How does a small protein grip a surface where oily side chains, hydroxyl groups and charges lie close together? It has to cover the nonpolar parts without stranding polar groups away from water. That is the problem posed by this site on an XRE family transcriptional regulator from Campylobacterales.

The target sequence, which may be one domain of the protein: MKDIENLNKDYVQNLYITIGKNVKKIREEKKVSQLALAQAIGHKSVTVISCCEICYKNYHFNIEHLAKIAYVLDVDIEDFFKIK

The starting design, a minibinder of 93 residues: GLEEEFRKLLEKVIKEGNPEDYTYEIVKLFHELLKEKVKERLGLSDEEVDEEELDELFMKKSEIFLNRFQMKMEKGKADAEKEFEFMKEILNQ

A model of the two together, with the target as the first chain:
Amino acid sequence: MKDIENLNKDYVQNLYITIGKNVKKIREEKKVSQLALAQAIGHKSVTVISCCEICYKNYHFNIEHLAKIAYVLDVDIEDFFKIK
Amino acid sequence: GLEEEFRKLLEKVIKEGNPEDYTYEIVKLFHELLKEKVKERLGLSDEEVDEEELDELFMKKSEIFLNRFQMKMEKGKADAEKEFEFMKEILNQ
């Protein structure tokens, strides 16, 4: 097993940033506003989507968010993890 | 100050028509303004602010502001002065 102390300390945050950017990109390609997406997945507020797309402070999408977003946008959840 | 920065940001966002390209700036300034208002109201320093309570308040107040602002932008009816005054009203509640 690899030593966890050798993991880049920013690795997880960079993963959340990548996920947020991919959600934004795919949502925009589908022409869905942040408000419409928030409503579609059961939130009343665009703030959750807005903060998670940019990882404002410690905000990030969790698996439940991503599963719902993938479903309503009709994409595969793994599309949010692609680096390009 | 921060209020004038927010007013100028709203003017820019409305003129360009892409509020979602300015999400970071909008939420950052709104959060900073709310923190300063809480500090003034309670007489607190930065270190004395309960960040968990601040974040809960931020989510509630930003919901009211952002839902209205983005709806106004989508309808082509956003006015920078009206939305700035609405922001101030929300922060003072």

All structures and outcomes here are model predictions, untested by experiment. Each variant makes one substitution in the incumbent, the best design so far, and is judged against it.

The starting design has no reliably modelled placement on the target, so its contacts are unknown. What happens on changing histidine 31 to phenylalanine, in the binder's second helix?

Result: Predicted binding is essentially unchanged, and the start remains the incumbent. The placement is still uncertain, leaving no contacts to interpret.

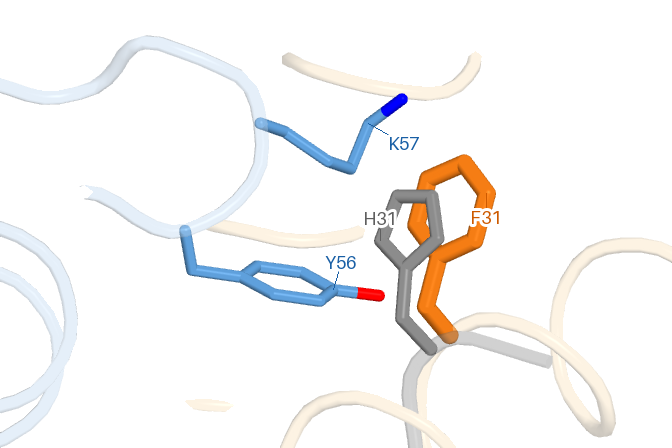
Histidine 31 to phenylalanine, with the old side chain gray, the new one orange, and target residues Tyr56 and Lys57 blue. In every panel, a dashed line is a polar contact in that particular model; some don't hold up in repeat predictions, and the text doesn't count them.

Binder Gln70, in the third helix, likewise has no assignable partner. What does changing glutamine 70 to histidine do?

Result: There is a large predicted gain, and this variant becomes the incumbent. The binder now takes a well-defined position, with His70 against target Val46. The flat ring probably covers that nonpolar side chain better than a flexible amide does.

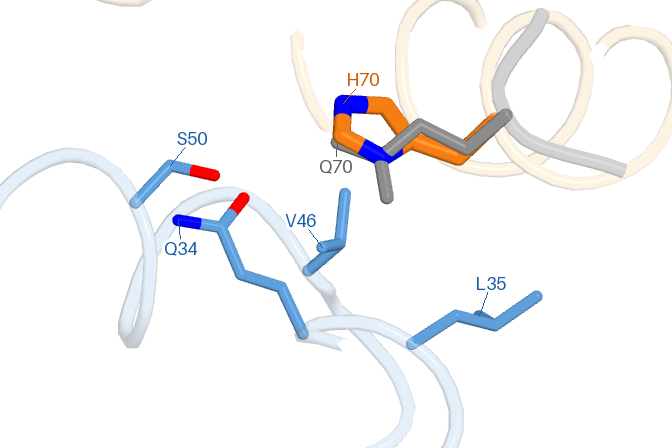
Glutamine 70 to histidine, with target Gln34, Leu35, Val46 and Ser50.

Phe58, in the binder's third helix, rests on target Cys51 and Tyr56. How does the design respond to an added hydroxyl, from changing phenylalanine 58 to tyrosine?

Result: The modelled interaction gets weaker. Tyr58 keeps the contact with Cys51 but loses Tyr56, suggesting that the ring has to shift to accommodate its polar tip.

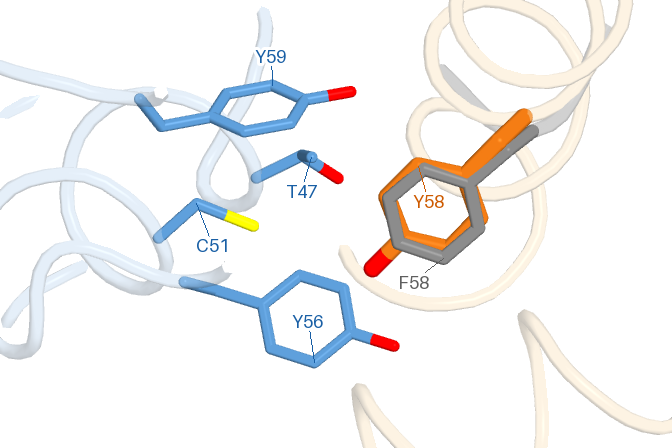
Phenylalanine 58 to tyrosine, with target Thr47, Cys51, Tyr56 and Tyr59.

Glu20, in the binder's second helix, forms a salt bridge with target Arg27, lies against Gln34 and hydrogen-bonds to its backbone. It also sits near the like charge of target Glu28. What follows from changing glutamate 20 to histidine?

Result: The substitution is computed to be unfavorable. His20 touches target Ser33 and Gln34, and its backbone hydrogen-bonds to target Lys24. The lost salt bridge and bond to Gln34 apparently outweigh these contacts and any relief from repulsion.

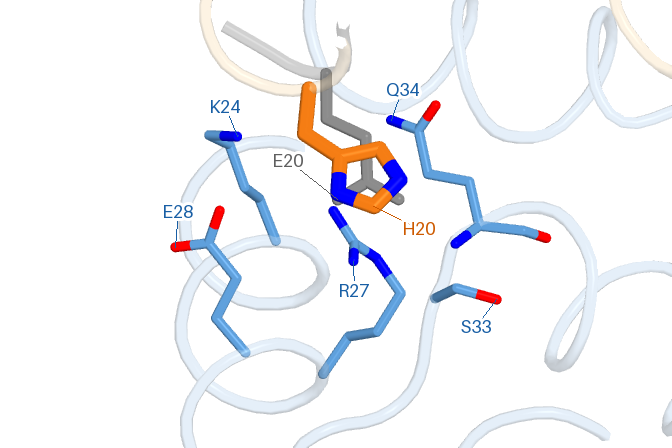
Glutamate 20 to histidine, with target Lys24, Arg27, Glu28, Ser33 and Gln34.

In the incumbent, binder His31 leans on target Lys57. Does a bigger ring matter, if we change histidine 31 to tryptophan?

Result: Predicted binding stays about level, so His31 is retained. Trp31 also meets Lys57, while binder Met59 and Glu63 pick up contacts with target Val48 and Lys44, respectively. Additional contacts need not make a better design.

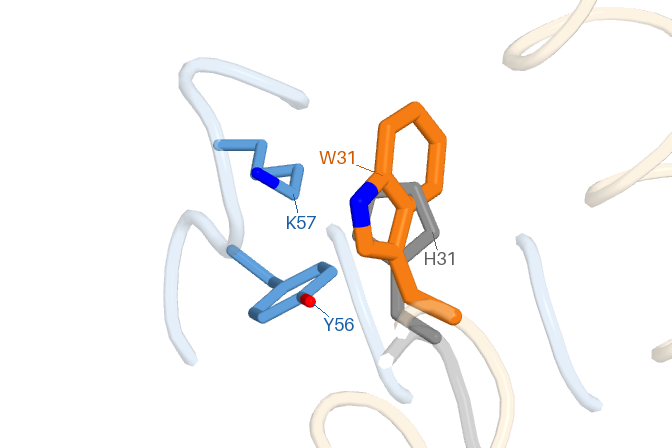
Histidine 31 to tryptophan, with target Tyr56 and Lys57.

Glu74, in the binder's third helix, hydrogen-bonds to target Ser33 and lies against Leu35. What if the charge is reversed by changing glutamate 74 to arginine?

Result: This is a predicted loss. Arg74 gives up both contacts and only grazes target Gln39. A likely reason is that a carboxylate can accept a hydrogen bond from serine, whereas arginine's side chain is a donor.

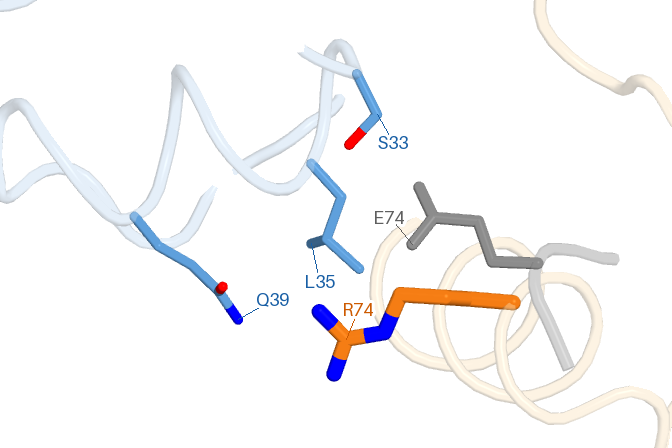
Glutamate 74 to arginine, with target Ser33, Leu35 and Gln39.

On the same helix, binder Leu66 sits against target Thr47. How does changing leucine 66 to lysine fare?

Result: Predicted binding is weaker. Lys66 touches both Val46 and Thr47 of the target, so lost contact is not the explanation. The cost may come from holding a charge partly out of water beside uncharged side chains.

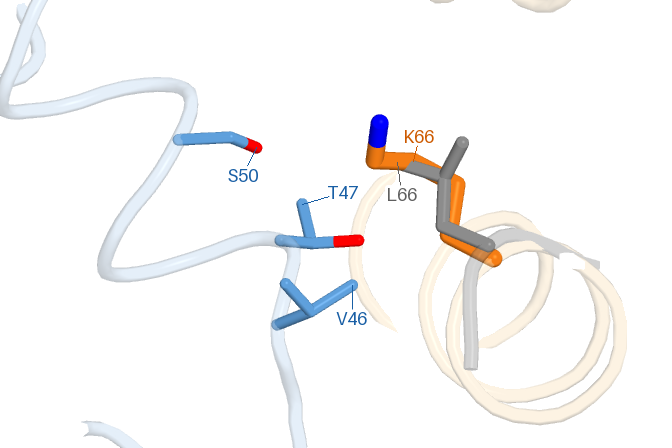
Leucine 66 to lysine, with target Val46, Thr47 and Ser50.

Return to binder Phe58 and its target partners, Cys51 and Tyr56. What comes of changing phenylalanine 58 to isoleucine, which is also nonpolar?

Result: The modelled interaction gets much weaker, and the binder can no longer be placed with confidence. Together with the tyrosine variant, this suggests that the position needs the reach and flat shape of a ring, without a polar tip.

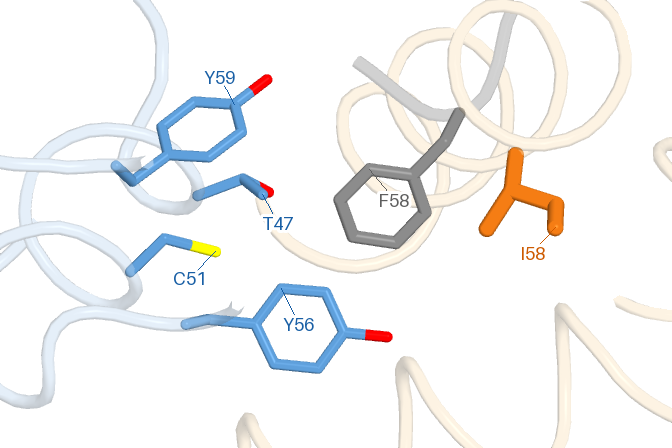
Phenylalanine 58 to isoleucine, with target Thr47, Cys51, Tyr56 and Tyr59.

Binder Glu74 still reaches target Ser33 and Leu35. What is the effect of changing glutamate 74 to alanine, which is small and neutral?

Result: The change is computed to be unfavorable. Ala74 makes no consistent contact with the target. Since alanine and arginine both fall short, the loss of glutamate's own contacts is a simpler explanation than the arrival of a positive charge.

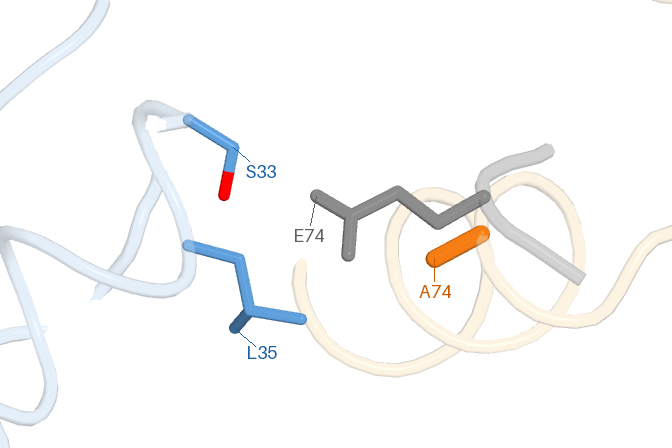
Glutamate 74 to alanine, with target Ser33 and Leu35.

Ser62, in the binder's third helix, hydrogen-bonds to target Thr47 through both its backbone and its side chain. What happens on changing serine 62 to lysine?

Result: The predicted loss is large. No dependable arrangement of the complex remains, probably because a long, charged side chain cannot fit where the two proteins approach so closely.

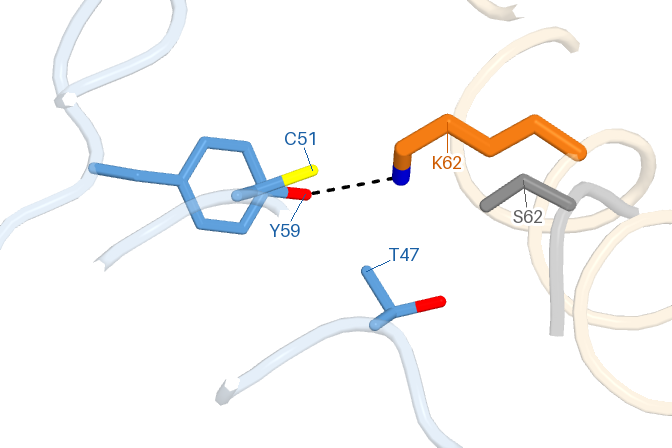
Serine 62 to lysine, with target Thr47, Cys51 and Tyr59.

With the same bonds to target Thr47 in play, what about changing serine 62 to threonine, which adds a methyl group?

Result: Predicted binding hardly moves, and Ser62 stays. Thr62 rests against Thr47 without either hydrogen bond, and the backbone bond from binder Glu63 to Thr47 also disappears. Packing may compensate, which would make small size more important here than any particular bond.

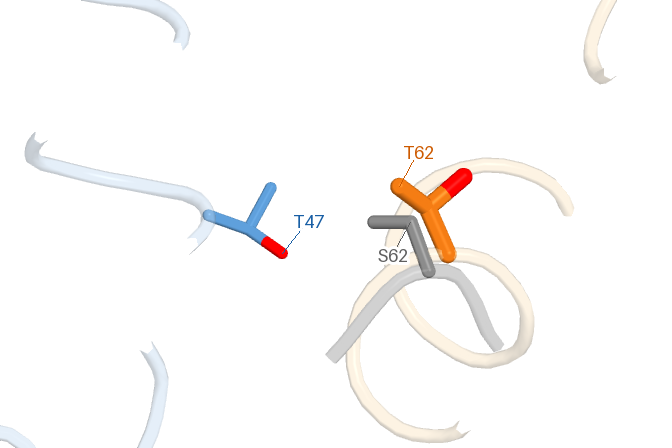
Serine 62 to threonine, with target Thr47.

Val27, in the binder's second helix, contacts the ring of target Tyr56. How does changing valine 27 to proline turn out?

Result: The modelled interaction weakens. Pro27 only brushes target Cys51 and Tyr56. Binder Lys28 gains contact with target Tyr56, and binder Met59 with target Val48, but target Thr47 loses its backbone bonds from binder Ser62 and Glu63 and its contact with Leu66. Proline, which lacks the amide hydrogen a helix uses, may distort the helix and shift the binder.

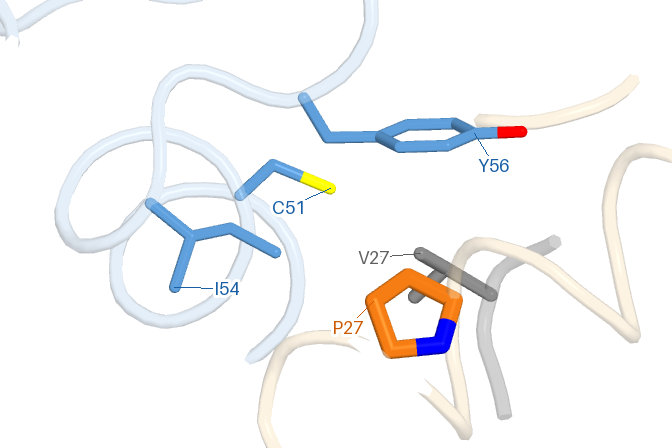
Valine 27 to proline, with target Cys51, Ile54 and Tyr56.

Binder His70 lies on target Val46. What does changing histidine 70 to aspartate bring?

Result: Predicted binding is far weaker, and the binder's position becomes uncertain again. A short, charged side chain is presumably a poor cover for valine. Of glutamine, histidine and aspartate, only the ring supports a well-defined complex.

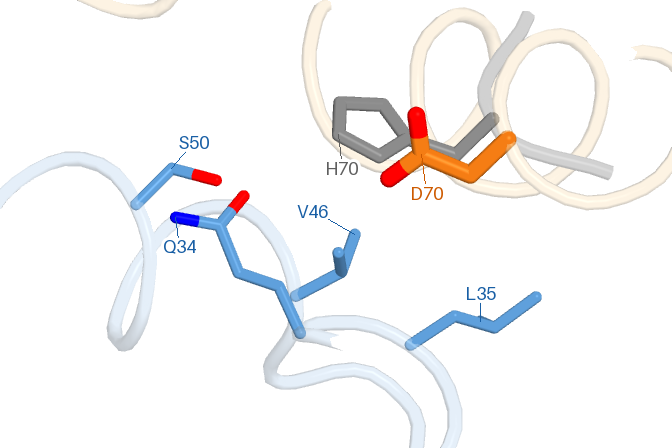
Histidine 70 to aspartate, with target Gln34, Leu35, Val46 and Ser50.

Glu63, in the binder's third helix, touches target Ser45, and its backbone hydrogen-bonds to target Thr47. What is the effect of changing glutamate 63 to serine?

Result: The substitution is computed to be favorable, and Ser63 joins His70 in the incumbent. It keeps the backbone bond and now hydrogen-bonds to Ser45. A short hydroxyl side chain seems to match this spacing better, and it avoids partly burying a charge.

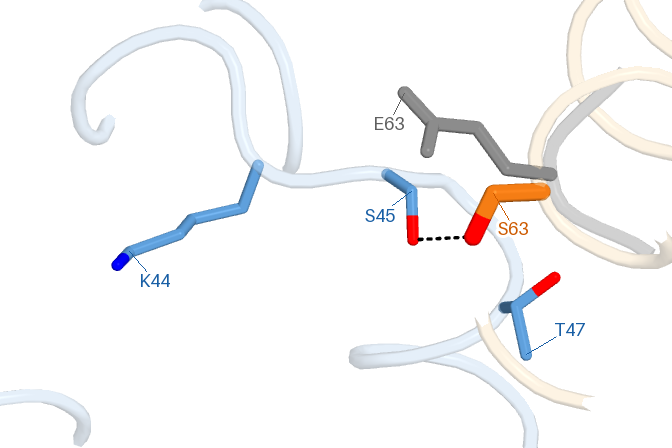
Glutamate 63 to serine, with target Lys44, Ser45 and Thr47.

One helical turn away, binder Met59 lies across target Thr47 and Tyr59. What happens on changing methionine 59 to lysine?

Result: The modelled interaction is about as strong as before, and Met59 is kept. Lys59 only skims target Val48 and Tyr59, and binder Phe58 loses its contact with target Cys51. The contacts do not explain why this is tolerated.

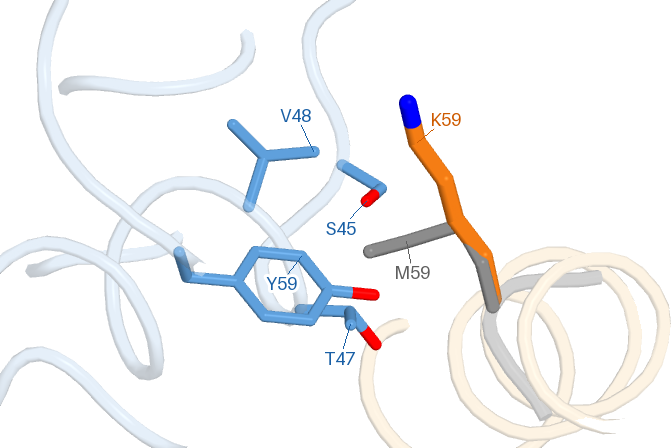
Methionine 59 to lysine, with target Ser45, Thr47, Val48 and Tyr59.

Asp21, in the binder's second helix, sits near another negative charge, target Glu28. How does the design respond to changing aspartate 21 to tyrosine?

Result: A predicted loss follows. Tyr21 finds no lasting partner on the target, and removing a repulsion should have helped, so the contacts leave this unexplained. Aspartate may instead serve the binder's own structure.

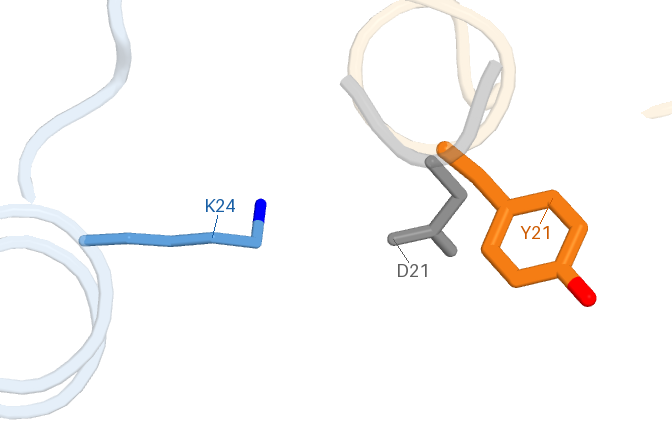
Aspartate 21 to tyrosine, with target Lys24.

Asp55, in the binder's third helix, makes only glancing contact with target Lys57 and Tyr59. What comes of changing aspartate 55 to phenylalanine?

Result: Predicted binding is stronger, and this variant becomes the incumbent. Phe55 settles against Tyr56, Lys57 and Tyr59 in a target loop. Two aromatic rings and the hydrocarbon stretch of a lysine plausibly make good surroundings for a nonpolar ring.

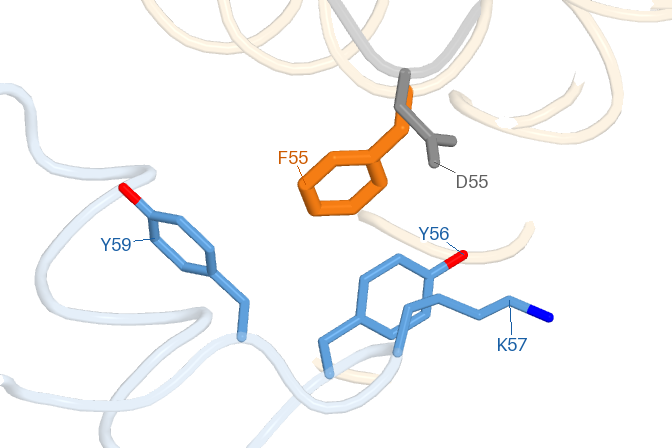
Aspartate 55 to phenylalanine, with target Tyr56, Lys57 and Tyr59.

With binder Phe55 touching those three loop residues, what does changing phenylalanine 55 to histidine do?

Result: The substitution is computed to be strongly unfavorable. His55 touches and hydrogen-bonds to target Tyr59, which binder Phe58 now also reaches, but it loses target Tyr56 and Lys57. Broad nonpolar coverage seems worth more than the hydrogen bond, though that may not account for the full size of the drop.

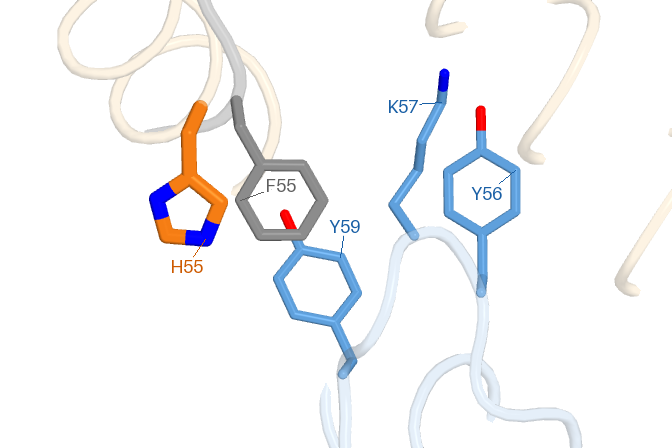
Phenylalanine 55 to histidine, with target Tyr56, Lys57 and Tyr59.

The best design overall carries three substitutions: glutamine 70 to histidine, glutamate 63 to serine and aspartate 55 to phenylalanine. Its predicted binding is far stronger than that of the start, and its interface is modelled with confidence.

Its sequence: GLEEEFRKLLEKVIKEGNPEDYTYEIVKLFHELLKEKVKERLGLSDEEVDEEELFELFMKKSSIFLNRFHMKMEKGKADAEKEFEFMKEILNQ

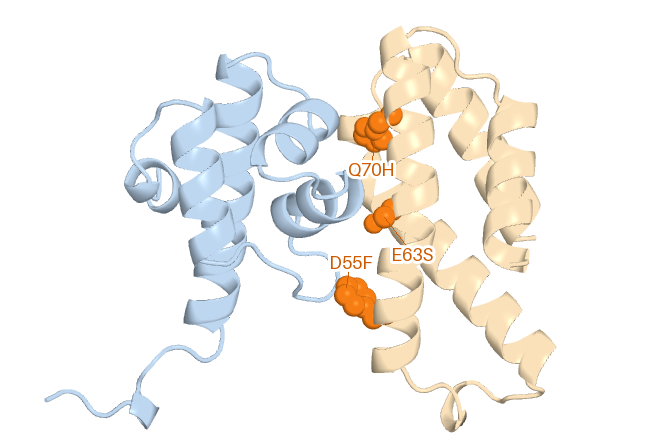
The final complex, with the target pale blue, the binder pale orange, and side chains that differ from the start as orange spheres.

What, then, does this target want? The predictions favor nonpolar rings at binder positions 55 and 58, where phenylalanines cover target Cys51 and the loop bearing Tyr56, Lys57 and Tyr59. Further along the third helix, they favor small hydroxyl side chains facing target Ser45 and Thr47: serine or threonine at 62, and serine at 63. Beyond these, binder Leu66 and His70 cover target Val46, and binder Glu74 reaches target Ser33 and Leu35.

On the second helix, the predictions favor keeping binder Glu20 opposite target Arg27 and binder Val27 against target Tyr56, along with Asp21 for less clear reasons. Binder Thr23, Tyr24 and Asn67 also make contacts, but no variant probes them, while positions 31 and 59 tolerate the replacements tried.

The predictions argue against lysine at binder position 62 or 66, aspartate at 70, proline at 27, and removing the acids at 20, 21 or 74. They also discourage treating similar side chains as interchangeable: histidine at 55, and tyrosine or isoleucine at 58, all fall short of phenylalanine.